The target is an N-acetyltransferase domain-containing protein: MIREIRVEDAASFLQLSKQLDEETKFMLYETGERKTTVEQQEKMVHRFIENEYATIFVAVKEERIVGFILVDGNNIQRKRHVAGIVIGILQEYSGRGIGTSLFKEVEKWARLHDVWRLELTVMAHNTRAQALL

The starting antibody Fv, numbered sequentially along each chain, is: VH: QVQLQQSRAELARPGASVKMSCKASGYGSTIKRMQWVKQRPGQALEWIGYIKFAYGTEKNNQKFKDKATLTADKSSSTAYMQLSSLTSDDSAVYYCARAVDGREYWGQGTTLTVSS VL: DIVLTQSPAILSVTPGDSVSLSCRASQSVSSILHWYQQRSHESPRLLITYASTRASGIPSRFSGNGSGTDFTLNINSVETEDFGMYFCQQKFSTPYTFGGGTKLEIK

The two are predicted to dock like this:
Amino acid sequence: MIREIRVEDAASFLQLSKQLDEETKFMLYETGERKTTVEQQEKMVHRFIENEYATIFVAVKEERIVGFILVDGNNIQRKRHVAGIVIGILQEYSGRGIGTSLFKEVEKWARLHDVWRLELTVMAHNTRAQALL
Amino acid sequence: QVQLQQSRAELARPGASVKMSCKASGYGSTIKRMQWVKQRPGQALEWIGYIKFAYGTEKNNQKFKDKATLTADKSSSTAYMQLSSLTSDDSAVYYCARAVDGREYWGQGTTLTVSS
Amino acid sequence: DIVLTQSPAILSVTPGDSVSLSCRASQSVSSILHWYQQRSHESPRLLITYASTRASGIPSRFSGNGSGTDFTLNINSVETEDFGMYFCQQKFSTPYTFGGGTKLEIK
């Protein structure tokens, strides 16, 4: 199931982030380095939900978040039709069409928000993703 | 500068319906959600719900499910609230509010008076 | 629904006094609790976000603390412009409920 993130997802999203820290070098933290509490994660998710230029879609399997796609839009008028994206999927769930499903939701979001261009970015160059992840 | 301009005061009879508006303005104004809040004279604020502009979908407080209908016109940056089957309990000031970049903007309020 | 209980209902003070307003949630709202001021005949004004962060333009005499279920708004050295109603609101889960308010009035 693909849907927008909710504050109630914070604990599961934090667990996803910790597992991704172990599986990839594209996250900001080494294995075990992330010290974010569930309360801090809840606050970060709520701030993100309130942001008018961004969103996160999550992939849920058996009530667990197994993948995400972050959309980082712009409040700068000349860049409002361009959004950056960051995607992460647990290795155990790779190759099952989850990435395609996450992209489809972003395409719907982009169409509804007059975004014509999606650019894949890495964590080091995505300030909004760095604030959350 | 972001501003929320609400429609003028309404006077209605019991059983009628009214539709009030909240127009957002400001440079680069892209709206994700518009919230609606009720306040009866001398009483606390009550959250009615919000409308998501991009999707045209609402999230309502269950208390207002059959009372308030929230809609939006994305092209005019205007949110609407329709109140149906009016009673004297619906006499209140109704506010729209919007969160942007760590700030909150509130409309000036629309006063509804329901009298026979 | 998450119920927010504010106390006291009325707080009578002299300008220069320091006061604390309480907001208690019926279940945890994490730190996702906001404080508002409403002067007579005005729209609400955001004071504190996320329990403890002052909103833009809010004087430093206002501060907040708390997490989970117990929250406090502090006003250090009340000024005459501070009299009015104060509300807390949780945005942890819908419906985004408000407290009943505390009226700050001149003694």
């Amino acid at each position: 199931m693909i849907r927008e993130i909710r504050v109630e997802d914070a604990a599961s999203f934090l667990q996803l982030s910790k597992q991704l820290d172990e599986e990839t070098k594209f996250m900001l933290y080494e294995t075990g380095e992330r010290k974010t509490t569930v309360e801090q994660q809840e606050k970060m998710v709520h701030r993100f939900i309130e942001n008018e230029y961004a969103t996160i879609f999550v992939a849920v399997k058996e009530e667990r978040i197994v993948g995400f796609i972050l959309v980082d839009g712009n409040n700068i008028q000349r860049k409002r039709h361009v959004a950056g994206i960051v995607i992460g999927i647990l290795q155990e769930y790779s190759g099952r069409g989850i990435g395609t499903s996450l992209f489809k939701e972003v395409e719907k979001w982009a169409r509804l928000h007059d975004v014509w261009r999606l650019e894949l970015t890495v964590m080091a160059h995505n300030t909004r993703a760095q604030a959350l992840l | 500068q972001v501003q929320l301009q609400q429609s003028r005061a309404e006077l209605a009879r019991p059983g009628a319906s009214v539709k009030m508006s909240c127009k957002a303005s400001g440079y680069g104004s892209t709206i994700k959600r518009m919230q609606w809040v009720k306040q009866r004279p001398g009483q606390a604020l009550e959250w009615i719900g919000y409308i998501k502009f991009a999707y045209g979908t609402e999230k309502n407080n269950q208390k207002f499910k059959d009372k308030a209908t929230l809609t939006a016109d994305k092209s005019s940056s205007t949110a609407y609230m329709q109140l149906s089957s009016l009673t004297s309990d619906d006499s209140a000031v109704y506010y729209c509010a919007r969160a942007v970049d760590g700030r909150e903007y509130w409309g000036q309020g629309t006063t509804l008076t329901v009298s026979s | 629904d998450i119920v927010l209980t504010q106390s006291p209902a009325i707080l009578s003070v002299t300008p220069g006094d320091s006061v604390s307003l309480s907001c208690r949630a019926s279940q945890s709202v994490s730190s996702i609790l906001h404080w508002y001021q409403q002067r007579s005949h005005e729209s609400p004004r955001l004071l504190i976000t996320y329990a403890s962060t002052r909103a833009s333009g809010i004087p430093s005499r206002f501060s907040g603390n708390g997490s989970g279920t117990d929250f406090t708004l502090n006003i250090n050295s009340v000024e005459t412009e501070d009299f009015g109603m104060y509300f807390c609101q949780q945005k942890f889960s819908t419906p985004y409920t408000f407290g009943g308010g505390t009226k700050l009035e001149i003694k």

All structures and binding effects described here are computed predictions, not measurements.

## Trial 1: heavy-chain 54

Heavy-chain Ala54→Arg replaces a small CDR-H2 side chain that rests against target His113. The variant is predicted to be a far poorer binder than the parent sequence, here the starting design. No reliable pose emerges, so we can only infer that a long, charged side chain fits badly here.

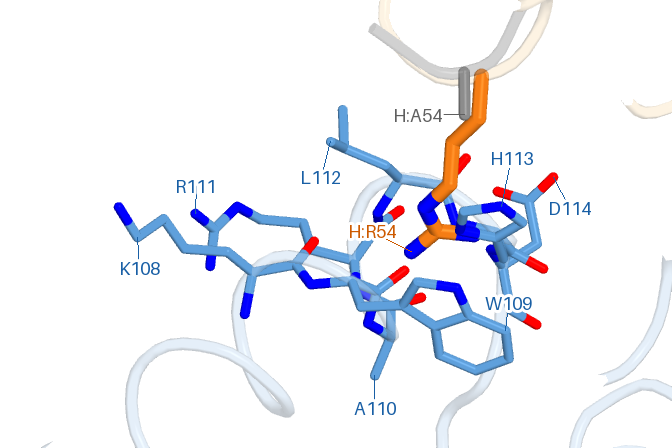
Heavy-chain Ala54→Arg, overlaid on the parent pose near target Leu112 and His113, with the old side chain gray, the new one orange and target residues blue. The close-ups each come from a single predicted structure, whose polar contacts are dashed; the text counts only contacts that most of the models share.

## Trial 2: three loops

Heavy-chain Tyr27→Trp/Asp101→Glu accompanies light-chain Ser30→Leu. Only Ser30 has a steady partner, hydrogen-bonding to target Glu42. Following these substitutions, the modelled complex shows severely impaired binding. Its geometry is uncertain. Leucine cannot supply serine's hydrogen bond, but the heavy-chain changes may also contribute.

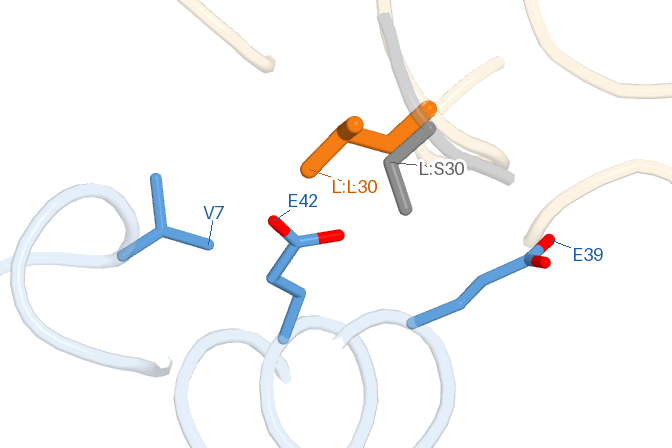
Light-chain Ser30→Leu with target Val7, Glu39 and Glu42.

## Trial 3: CDR-H1 and CDR-L3

Heavy-chain Thr30→Trp/Ile31→His joins light-chain Ser93→Glu. Thr30 hydrogen-bonds to target Arg80, the Ile31 backbone bonds to target Glu52, and Ser93 grazes target Glu8. Binding is expected to decrease sharply. With no dependable pose, crowding by tryptophan and repulsion between the glutamates remain conjectures.

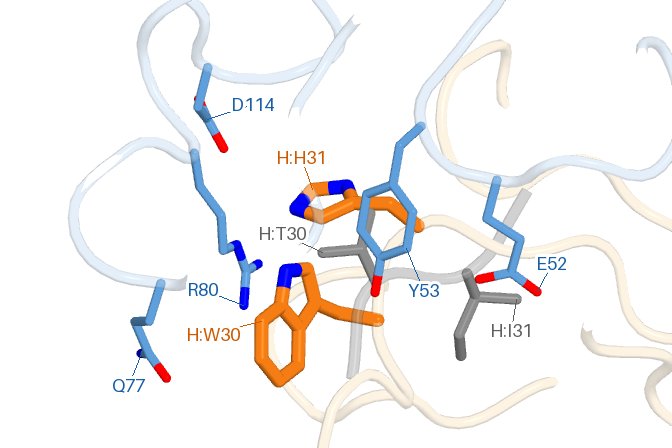
Heavy-chain Thr30→Trp/Ile31→His, overlaid on the parent pose near target Glu52, Tyr53 and Arg80.

## Trial 4: heavy-chain 52

Heavy-chain Lys52→Tyr replaces a residue salt-bridged to target Glu4. If it is applied, predicted binding goes up, and this variant becomes the parent sequence.

The tyrosine only brushes Glu4, but two salt bridges appear: heavy-chain Lys32 takes over Glu4, and heavy-chain Arg33 reaches target Glu50. The benefit probably comes from this rearrangement of charge pairs, a reminder to look beyond the substituted residue.

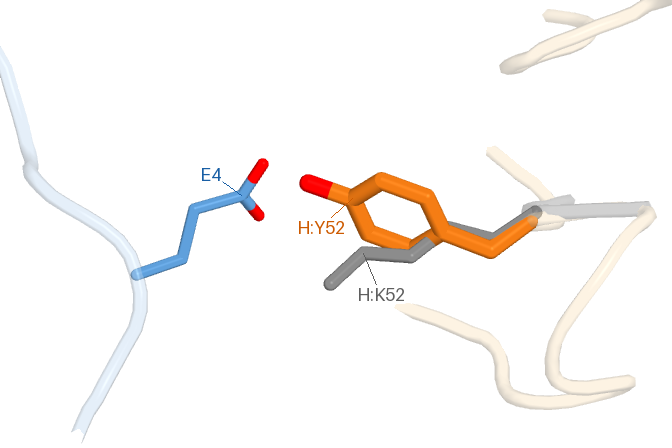
Heavy-chain Lys52→Tyr with target Glu4.

## Trial 5: two tyrosines and an isoleucine

Heavy-chain Tyr55→Met comes with light-chain Ile32→Gln/Tyr50→Thr. Tyr55 lies against target Lys108 and Leu112, and Ile32 against target Val7, Glu42 and His46. Tyr50 covers target Lys43, His46 and Arg47, hydrogen-bonding to the histidine. The prediction is a much poorer binder. It cannot be placed reliably, plausibly because so much packing against the target's helices is removed at once.

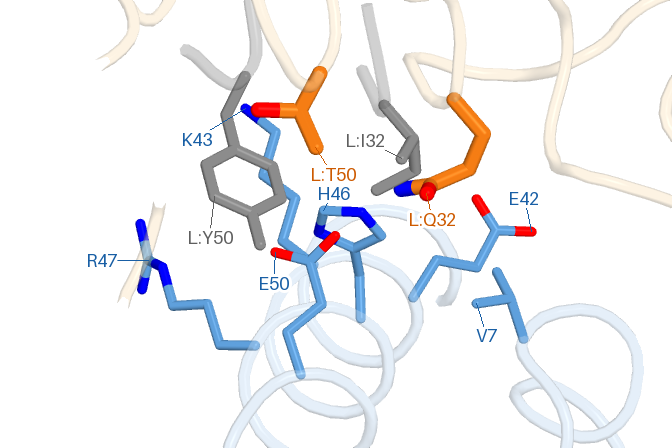
Light-chain Ile32→Gln/Tyr50→Thr with target Val7, Glu42, Lys43, His46 and Arg47.

## Trial 6: serine, proline and arginine

Heavy-chain Lys32→Ser/Ala54→Pro is paired with light-chain Ser93→Arg. Besides pairing with Glu4, Lys32 leans on target Glu52 and hydrogen-bonds to the backbone of target Ile49, Asn51 and Ala54. Heavy-chain Ala54 meets target His113, while Ser93 skims target Glu8. The computed complex shows greatly impaired binding.

Arg93 gains a salt bridge to Glu8, but Ser32 keeps only the Glu52 contact, Pro54 has no steady partner, and heavy-chain Arg33 loses its bridge. These losses apparently outweigh one new charge pair.

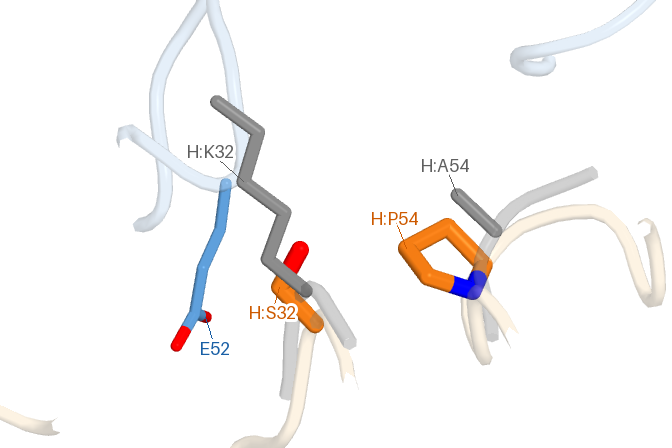
Heavy-chain Lys32→Ser/Ala54→Pro with target Glu52, the parent overlaid on the new pose.

## Trial 7: heavy-chain 54 revisited

Heavy-chain Ala54→Gly removes the methyl group touching target His113. Binding is expected to fall far below that of the parent sequence.

Glycine merely grazes target Leu112. Elsewhere in the heavy chain, Tyr55 gains contact with target Phe57, but Lys32 loses its bond to target Asn51 and Lys59 approaches the like-charged target Arg6. Since arginine also fares badly, alanine may offer the size and backbone restraint needed to seat this loop.

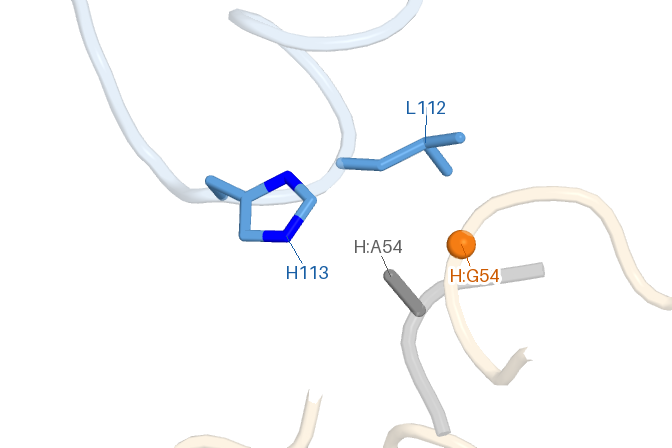
Heavy-chain Ala54→Gly with target Leu112 and His113.

## Trial 8: near target Glu52

Heavy-chain Ile31→Glu/Arg98→His accompanies light-chain Thr53→Val. Arg98 forms a salt bridge with target Glu52, which Ile31 lightly touches, and Thr53 brushes target Lys43. With these applied, predicted binding drops steeply. No trustworthy pose results, but removing a positive partner for Glu52 while adding a negative neighbor is a plausible cause.

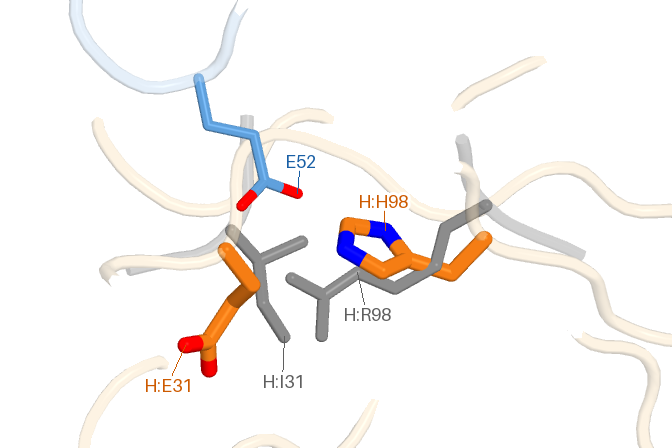
Heavy-chain Ile31→Glu/Arg98→His, overlaid on the parent pose beside target Glu52.

## Trial 9: two leucines and a tyrosine

Heavy-chain Thr30→Leu/Lys32→Tyr joins light-chain Ser93→Leu. Thr30 now only skims target Glu52, Tyr53 and Arg80, Lys32 holds its polar network, and Ser93 sits by target Glu8. The variant is likely a poorer binder in the prediction.

Leu30 settles against Tyr53 and Arg80, and Leu93 stays peripheral. Tyr32 contacts Glu52 and bonds to it through its own backbone, but lacks lysine's salt bridge and three hydrogen bonds, which probably explains the decline.

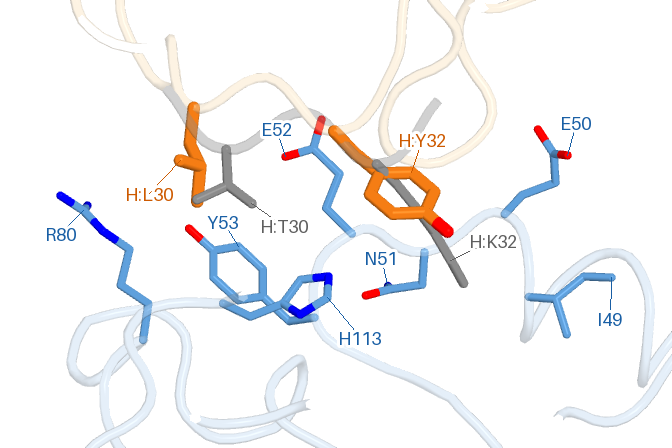
Heavy-chain Thr30→Leu/Lys32→Tyr with target Ile49 through Tyr53 and Arg80.

## Trial 10: light-chain 92

Light-chain Phe92→Tyr adds a hydroxyl to a ring lying against target Val7 and Glu42. The modelled complex shows essentially unchanged binding, and phenylalanine stays. Tyrosine preserves the packing and adds a hydrogen bond to Glu42, which may only repay the cost of displacing water.

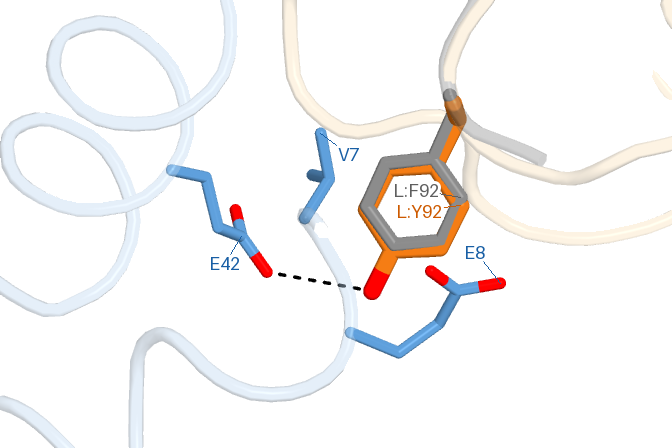
Light-chain Phe92→Tyr with target Val7, Glu8 and Glu42.

## Trial 11: CDR-H2, CDR-H3 and CDR-L1

Heavy-chain Tyr52→Phe/Val100→Leu comes with light-chain Ser31→Thr. All three touch the target lightly: Tyr52 at Glu4, Val100 at Glu52, and Ser31 at Glu39 and Lys43. Binding is expected to decrease.

Leu100 also brushes target Tyr53, Thr31 rests on Glu39, and heavy-chain Tyr27 and Lys32 gain hydrogen bonds. However, Phe52 has no steady contact, and light-chain Lys91 loses a salt bridge to target Glu50. Those losses may dominate, though no single substitution can be blamed.

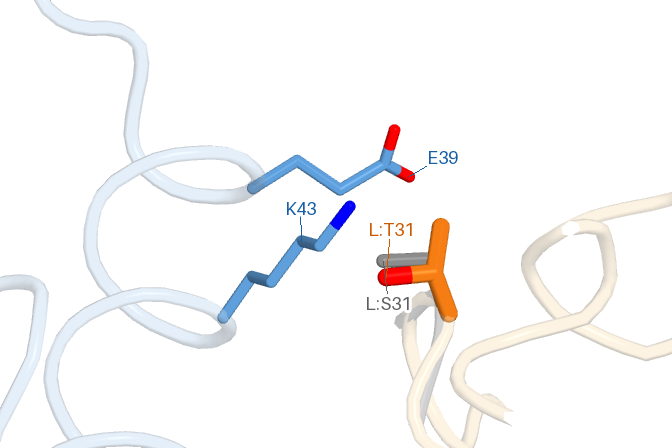
Light-chain Ser31→Thr with target Glu39 and Lys43.

## Trial 12: arginine, valine and tyrosine

Heavy-chain Thr30→Arg/Ile31→Val is combined with light-chain Phe92→Tyr. The heavy-chain pair sits loosely by target Glu52, while Phe92 covers target Val7 and Glu42. Predicted binding stays about flat, so the parent sequence is kept.

Arg30 lies against target Tyr53 and His113 and bonds to the latter's backbone. Val31 changes little, Tyr92 again bonds to Glu42, and heavy-chain Ala99 meets target Glu50. These added contacts do not explain the level result.

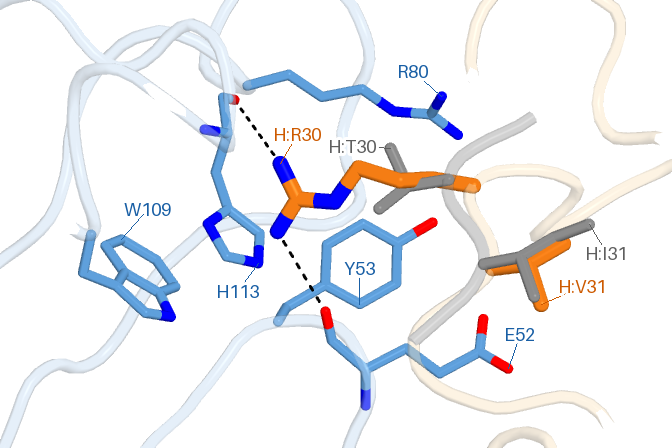
Heavy-chain Thr30→Arg/Ile31→Val with target Glu52, Tyr53, Arg80 and His113.

## Trial 13: glutamate, arginine and tyrosine

Heavy-chain Lys32→Glu accompanies light-chain Tyr50→Arg/Phe92→Tyr. Lys32 engages target Glu4 and backbone groups, Tyr50 spans target Lys43, His46 and Arg47, and Phe92 meets target Val7 and Glu42. The variant is predicted to be a far poorer binder, and no convincing pose is found. Tyr92 alone is neutral, so suspicion falls on the other two, each placing a charge near like charges.

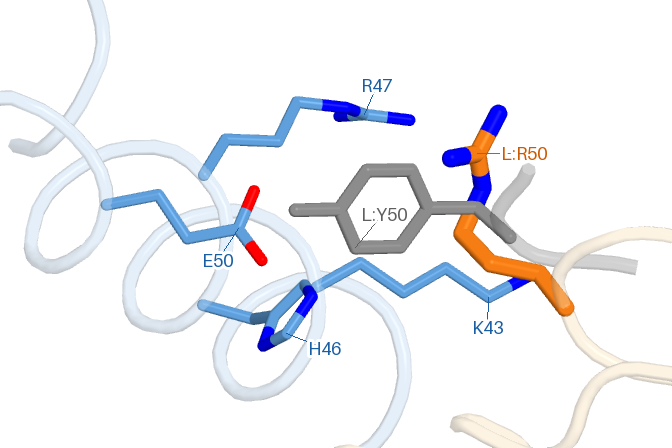
Light-chain Tyr50→Arg with target Lys43, His46, Arg47 and Glu50.

## Trial 14: CDR-H1 and CDR-L1

Heavy-chain Gly28→Asn/Thr30→Arg joins light-chain Ser31→Thr. Their target contacts are faint: Gly28 with Tyr53, Thr30 with Glu52, Tyr53 and Arg80, and Ser31 with Glu39 and Lys43. The computed complex shows improved binding, and all three substitutions enter the parent sequence.

Arg30 again lies against Tyr53 and His113, now bonding to the target backbone at both Arg80 and His113. Heavy-chain Tyr52 gains a hydrogen bond to target Glu4, while Asn28 and Thr31 remain marginal contacts. Arg30 and Thr31 each appear earlier without a gain, so the benefit may depend on the combination.

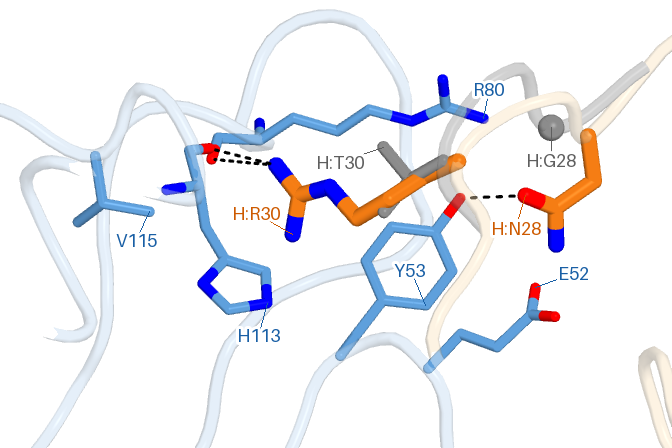
Heavy-chain Gly28→Asn/Thr30→Arg with target Glu52, Tyr53, Arg80 and His113.

## Trial 15: heavy-chain 55

Heavy-chain Tyr55→Ile replaces the ring resting on target Lys108 and Leu112. Binding is expected to decrease greatly. Isoleucine retains only Leu112, suggesting that a shorter, branched side chain cannot span this helical patch.

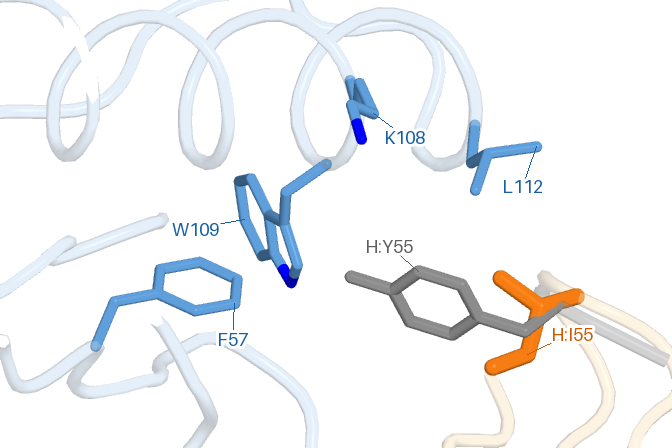
Heavy-chain Tyr55→Ile with target Phe57, Lys108, Trp109 and Leu112.

## What the predictions favor

The best design comes from trial 14 and carries heavy-chain Gly28→Asn/Thr30→Arg/Lys52→Tyr with light-chain Ser31→Thr. It is predicted to bind far better than the start, with moderate confidence in the modelled interface.

Its sequence is: VH: QVQLQQSRAELARPGASVKMSCKASGYNSRIKRMQWVKQRPGQALEWIGYIYFAYGTEKNNQKFKDKATLTADKSSSTAYMQLSSLTSDDSAVYYCARAVDGREYWGQGTTLTVSS VL: DIVLTQSPAILSVTPGDSVSLSCRASQSVSTILHWYQQRSHESPRLLITYASTRASGIPSRFSGNGSGTDFTLNINSVETEDFGMYFCQQKFSTPYTFGGGTKLEIK

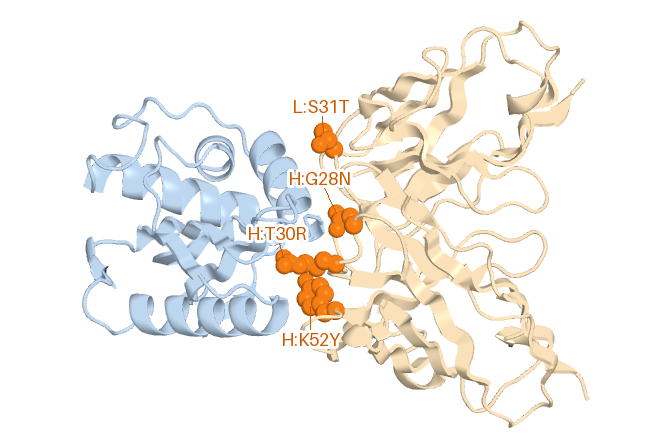
The final complex, with the target pale blue, the binder pale orange and side chains that differ from the start as orange spheres.

On the heavy chain, the predictions favor positive side chains around the target's acidic Glu50–Glu52 stretch: Arg33 for Glu50, Arg98 for Glu52, and Lys32 for the neighboring backbone. They also favor small Ala54 against target His113, aromatic Tyr55 across target Lys108 and Leu112, and tyrosine over lysine at position 52. Arg30 adds bonds to the target backbone, though its benefit appears only in combination.

On the light chain, the favored designs cover the helix around target His46 with Ile32, Tyr50 and an aromatic residue at 92, while Ser30 bonds to target Glu42 and Lys91 pairs with target Glu50. Most of this evidence comes from grouped substitutions.

The predictions argue against resizing heavy-chain Ala54, removing the helix-facing tyrosines, placing acids near target Glu52, or trading the heavy-chain Lys32 network for an isolated new contact.